# Substitutions in a minibinder against a streptococcal DUF1934 protein

The target is a DUF1934 domain-containing protein from Streptococcus.

Target sequence: MKLQLTNHIRFGDETEIIQEIHDCEWREKGGYQYLIYQNTDKEKVVIKYNETELTMSRFSNPQSIMKFFAGKKVLIALPTPMGVQQFLTDTSHYHLDCSCQKLDLHYHLLQAQTEMLFASYHLELSWD

Starting binder sequence: MNERLLRILVREIAEEFGFSEEAEEELFELARRRNLRRIKALLEEHAGGDEEKVDFYFIAVLLVLYFPPSMGYSSNPSSWSEFRKQ

Folding the sequences together gives this model.
């Protein structure tokens, strides 16, 4: 099975497009669906999702966890060498199409304390 | 680390902080070398005491360096080895 990730990133006035294709496993358990793959750094990545939420867990040391909830702001904490940094994901669009095996999410990444915008993302997942 | 996104961020910082061409290039090189202490010092030296502006742009640098555009994966594997030591 192949997973394609396409991310359109708006940073300032510039747009960057990142596309990746990985071999992946698909699983279903407990009302959630999972896409499991190895990234280019050979770290395990688990995308856990349903109709309203998505969690991307990167099994680095320490772990990096991104969480999204349709129509909501979610606090996330990312490890850096300068300590744990807090951000908000603000998800404006979330659409899962199970029959087409596609998931679209649009979000802003905000500074947690001020809600100032760092970047905007249109992430598209497709697995086949 | 995505060097294109880093270059875009460094240009934005240079405009916002009033960097010379030399300071702009210094910031880019410090970021490539992950010299976080010197990056923060360089921002502070040009911020005129605006601590909120320093915090925002320093976190933006951390984001580009350690939170790559593919949600935690990077074309530069060495950029993540620093986390394994923590």

All structures and binding outcomes here are computed predictions, not assay results.

## F56R and M71I

F56R with M71I is expected to reduce affinity sharply relative to the starting binder, which remains the template, the design on which further substitutions are made. Binder F56 lies in helix 4 against target M116, L117 and F118, whereas arginine reaches only M116. Loop residue 71 leaves target M56, M66 and Y107 for E20 as the binder shifts. Either loss of hydrophobic packing could be responsible.

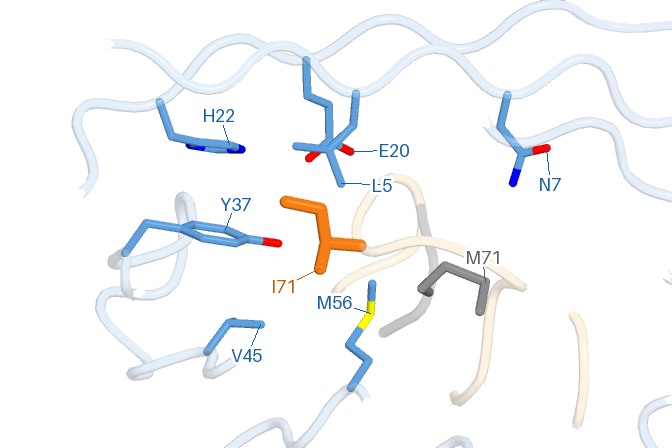
M71I near target L5, E20 and M56, with the old side chain gray, the new one orange and target residues blue. Throughout, dashed lines are the polar contacts of just the one model drawn; only those that persist from model to model count as bonds in the text.

## I59Y, P69M, Y73L and W80Q

Together, I59Y, P69M, Y73L and W80Q are expected to reduce affinity, so the template stands. In a shifted pose, binder Y59 keeps target F87 and F118 and adds a hydrogen bond to Q85. However, methionine at 69 gives up proline's packing on target I9 and I18 and its backbone hydrogen bond to N7, a plausible cost. Binder L73 and Q80 make no lasting contact.

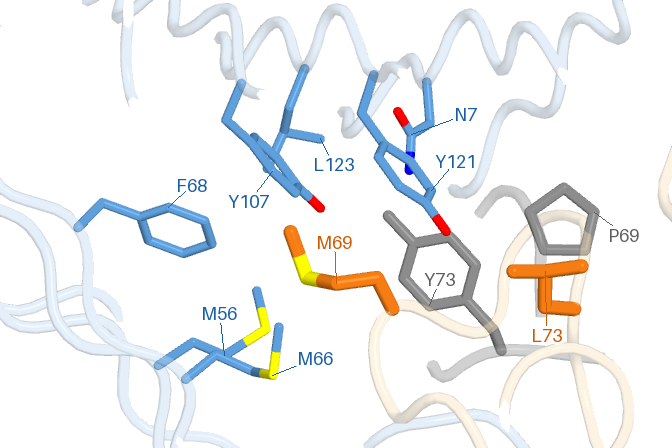
Y73L and P69M near target N7, M56 and Y121, with the old binder laid onto the new pose.

## S74Y and E82Q

A reduction in affinity is also expected from S74Y with E82Q, and neither is kept. Both original residues lack stable contacts. The new loop tyrosine reaches target F118, but the binder moves: its A60 loses F118, and its L5 and I8 lose target E16 and E14, respectively. The added contact may come at the expense of existing ones.

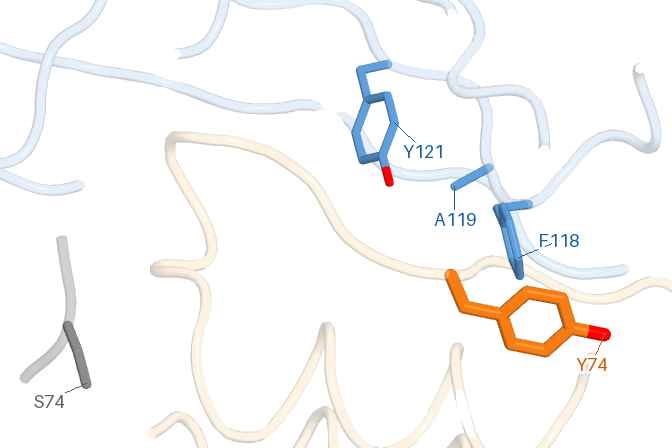
S74Y near target F118, A119 and Y121, with the old binder laid onto the new pose.

## Y66M and F83M

Y66M and F83M are expected to leave affinity about the same, and the template is retained. Binder residue 66 loses target P81, while residue 83, previously free in helix 5, picks it up. The pose shifts, and this exchange may simply balance out.

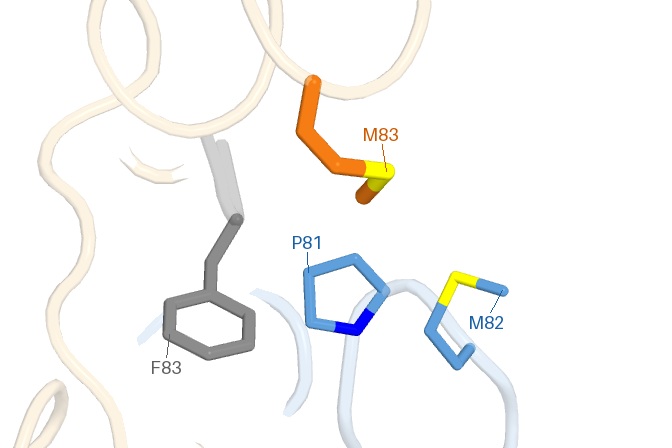
F83M near target P81 and M82, with the old binder laid onto the new pose.

## F83W and Q86F

With F83W and Q86F, expected affinity hardly changes, so the template stays. The binder moves and its W83 finds target H8 and H122, while its terminal residue 86 remains unengaged. The added aromatic surface brings no apparent benefit.

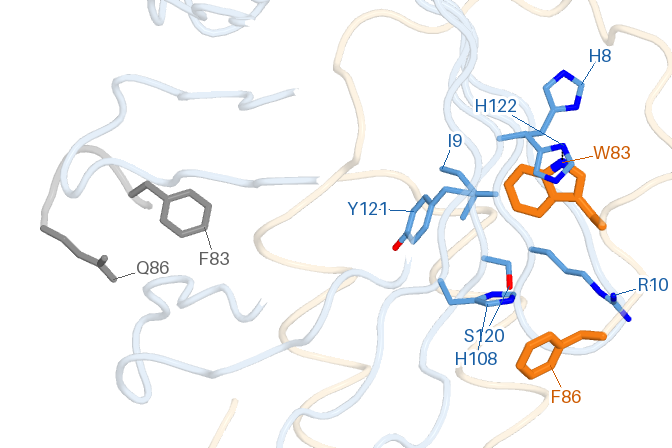
F83W and Q86F near target H8, R10 and H122, with the old binder laid onto the new pose.

## L36I, F56Y, I59F and Y66I

The combination of L36I, F56Y, I59F and Y66I is expected to reduce affinity greatly and is discarded. In the template, binder L36 and Y66 cover target P81, while binder F56 and I59 meet target F118. Reshaping all four may disrupt both patches, but no reliable pose emerges to show how.

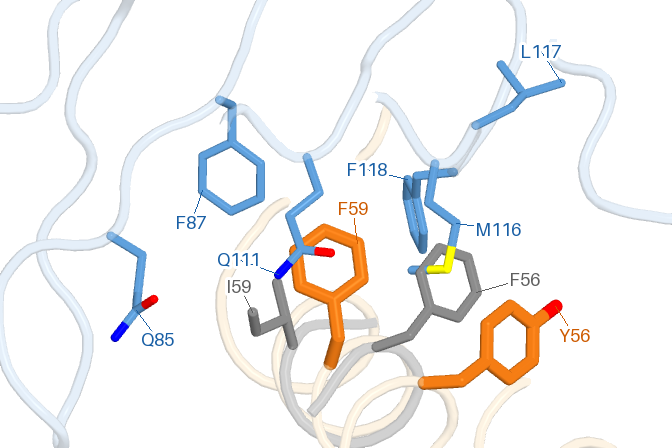
I59F and F56Y with target Q85, F87, M116 and F118.

## F56M and Y66I

F56M with Y66I is likewise expected to reduce affinity steeply, leaving the template in place. Again the binder cannot be placed with confidence. It loses the rings that cover target F118 and P81. Methionine was tolerated at binder position 66, which casts suspicion on the loss of F56, although Y66I appears in both unplaced designs and could also be at fault.

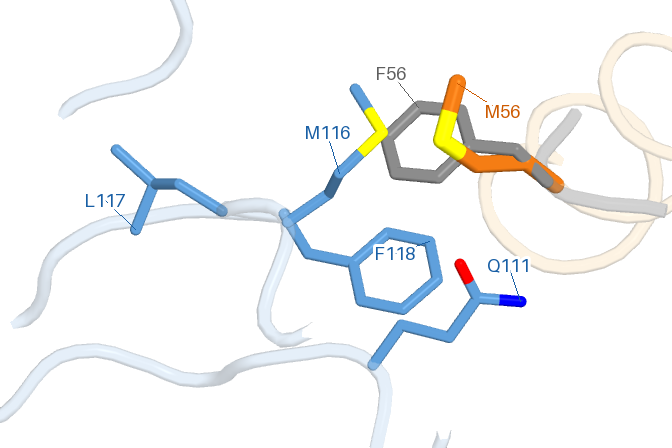
F56M with target Q111, M116, L117 and F118.

## N2H, E12H, F67Y and Y73Q

N2H, E12H, F67Y and Y73Q are together expected to enhance affinity, and this design becomes the template. Binder F67 packed on target M66 and L78. Tyrosine keeps L78, reaches R58, S64 and P79, and hydrogen-bonds to the P79 backbone. Binder H12 settles on target F11, and binder Q73 forms a backbone hydrogen bond with target E20, where both predecessors only grazed the surface. Binder H2 has no stable partner here.

In the shifted pose, helix 1 also gains packing on target T15, E16 and I18. The benefit cannot be assigned to any one substitution.

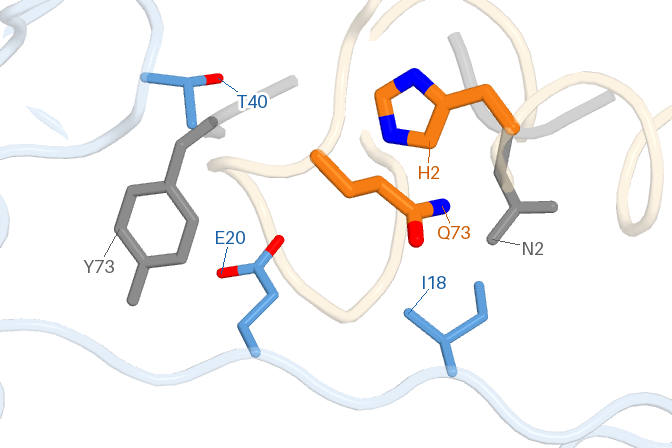
Y73Q and N2H near target I18, E20 and T40, with the old binder laid onto the new pose.

## F58Q and A60I

No real change in affinity is expected from F58Q and A60I, which are not adopted. Binder Q58 still meets target M82, and binder I60 adds target F11 to alanine's contact with F118. The pose shifts and binder S70 loses its hydrogen bond to target E20, perhaps offsetting the extra packing.

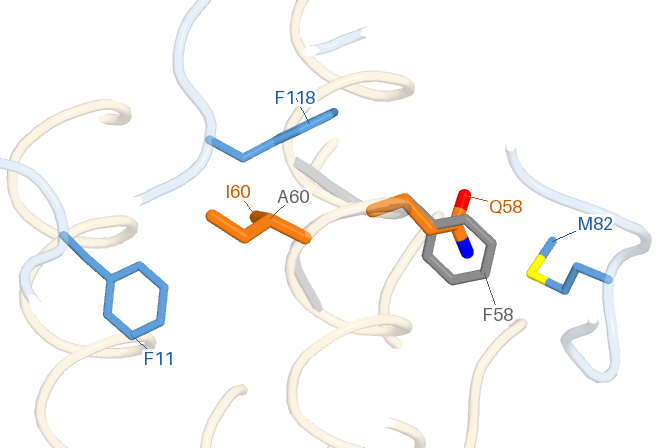
A60I and F58Q with target F11, M82 and F118.

## R11K and Y67W

R11K with Y67W is expected to be neutral for affinity, so the template holds. Binder K11 adds a salt bridge to target E14, which arginine only packed against. Binder W67 keeps target L78 but loses tyrosine's other contacts, including the bond to P79. Either the effects cancel or neither matters much.

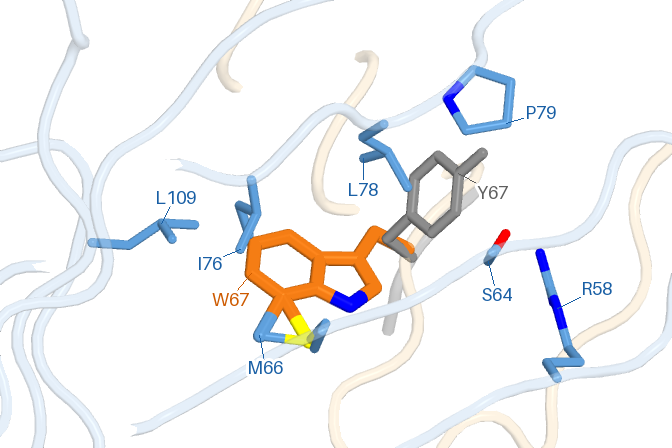
Y67W with target R58, S64, L78 and P79.

## A60L and S79W

A60L and S79W are expected to enhance affinity, and both enter the template. Binder L60 meets target F118 as alanine did, and may fill the space beside that ring more fully. Residue 79 in helix 5 has no stable contact before or after, while contact with target Q85 passes from binder I59 to L62. These contacts do not clearly explain the gain.

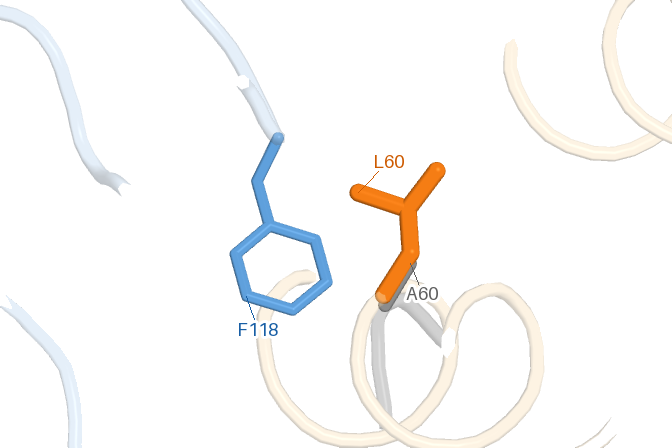
A60L beside target F118.

## Q73F and S75V

Expected affinity is greatly reduced by Q73F with S75V, and the template is unchanged. These loop positions previously only brushed the target around N39, D41, M56 and R58. Both now pack on target F11, with F73 also reaching Y121 and V75 pairing its backbone with R10. The binder shifts, and its I8 and F56 lose target E14 and Q111, respectively. The hydrophobic pair may draw the loop toward a patch that helix 1 already serves.

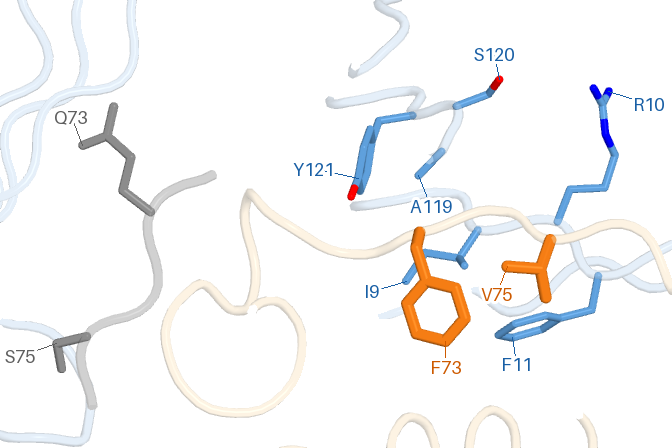
Q73F and S75V near target R10, F11 and Y121, with the old binder laid onto the new pose.

## E15M and L36E

E15M and L36E are expected to have little effect on affinity and are not carried forward. Methionine removes a negative charge close to target E14 but makes no contact itself. Glutamate in helix 3 gives up most of leucine's packing on target P81 and M82. Relief of repulsion may offset the lost packing.

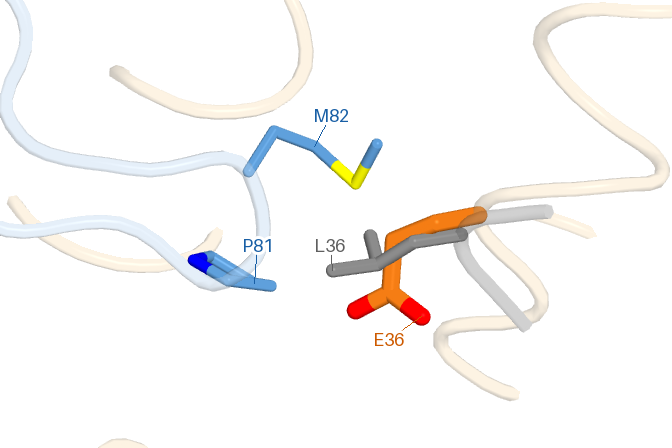
L36E near target P81 and M82.

## H2I and H12V

H2I with H12V is expected to reduce affinity, so the template keeps both histidines. In its current model, binder H2 rests on target I18 and binder H12 on target F11. Isoleucine loses the former contact, and the shorter valine only skims F11 and E14. Reach and shape may matter more here than hydrophobicity.

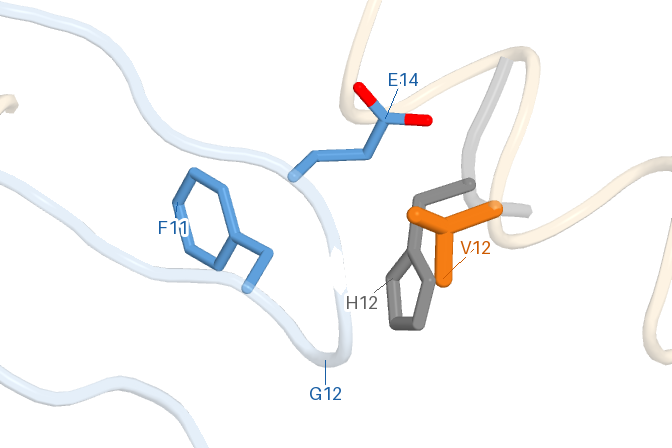
H12V near target F11, G12 and E14.

## E15Y, F58I, L62S and Q73W

Affinity is expected to stay about level with E15Y, F58I, L62S and Q73W, and none is retained. Binder W73 spreads over target M56, R58, S64, M66 and L78, well beyond glutamine's light touch. Meanwhile binder I58 loses target M82, and the small S62 gives up most of leucine's packing on T80, M82 and Q85. Binder Y15 removes the charge near target E14 without making contact. Gains and losses may cancel.

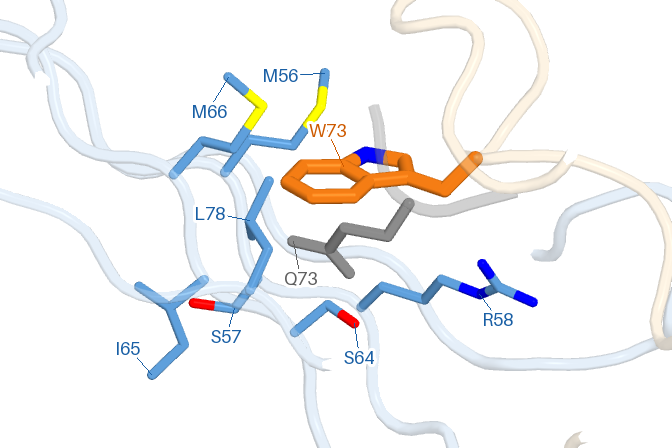
Q73W with target M56, R58, M66 and L78.

## S75N and S78R

S75N and S78R leave expected affinity essentially unchanged, and the template stays. Binder residue 75 still only grazes target D41, and residue 78 remains free. A new backbone hydrogen bond between binder S74 and target D41 brings no evident gain.

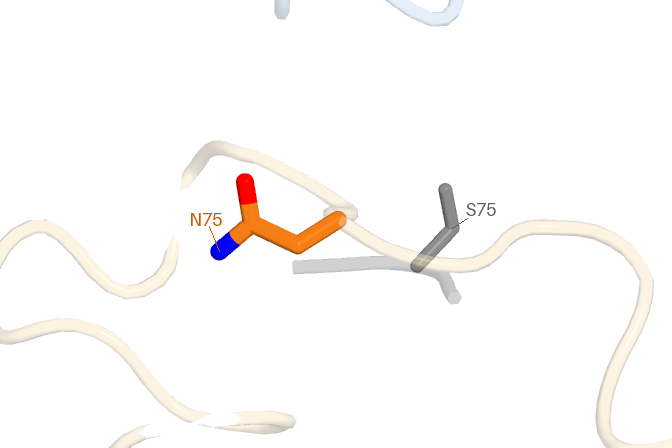
S75N with the old binder laid onto the new pose and no target residue close enough to draw.

## E15K and M71P

E15K with M71P is expected to enhance affinity, and the pair joins the template. Binder K15 turns a like-charge encounter with target E14 into a salt bridge. Designs with methionine or tyrosine here were neutral, so attraction may count for more than removing repulsion. Binder residue 71 moves from target E20 to L5 and M56, while its neighbors S70, G72 and Q73 gain contacts with E20. Proline may hold the loop in a suitable shape, though the two substitutions are not tested separately.

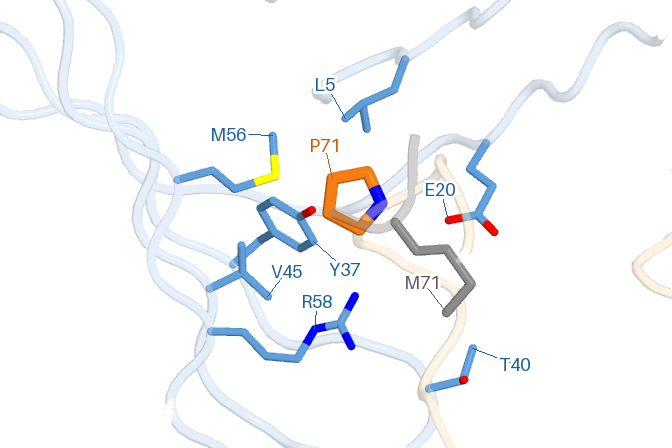
M71P with target L5, E20, Y37 and M56.

## The resulting design

The best design overall carries N2H, E12H, E15K, A60L, F67Y, M71P, Y73Q and S79W. Its interface is predicted with confidence, and its expected affinity is far above that of the starting binder.

Final binder sequence: MHERLLRILVRHIAKEFGFSEEAEEELFELARRRNLRRIKALLEEHAGGDEEKVDFYFILVLLVLYYPPSPGQSSNPSWWSEFRKQ

In this model, binder W79 does engage the target, packing on P62, P79, T80 and P81.

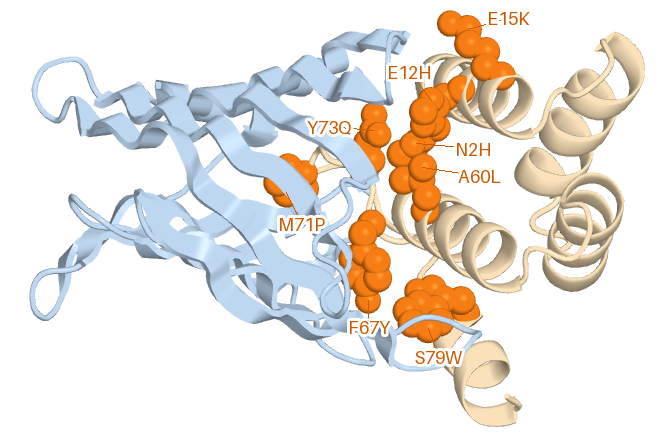
The final complex, with the target pale blue, the binder pale orange and side chains that differ from the start as orange spheres.

## What the predictions favor

The predictions favor hydrophobic coverage of target F11, F87, L109 and F118. Binder L5, I8, L9, H12 and V64 surround F11, while F56, I59, L60 and L63 cover the F87, L109 and F118 patch. Phenylalanine is the safest choice at binder position 56: every design replacing it fares much worse, although each carries other substitutions.

Target E14 and E16 appear to suit positive partners, here binder K15 and R4. In the binder loop, the favored arrangement has an aromatic residue at 67 against target L78, prolines at 69 and 71 against target I9, I18, L5 and M56, and polar S70 and Q73 bonding to target E20. Binder positions 36, 58 and 62, facing target T80 to M82, seem more tolerant.

The predictions argue against losing binder P69, pairing Y66I with a replacement for F56, and adding hydrophobic loop residues that reach toward target F11 or F118, where new contacts accompany the loss of established ones.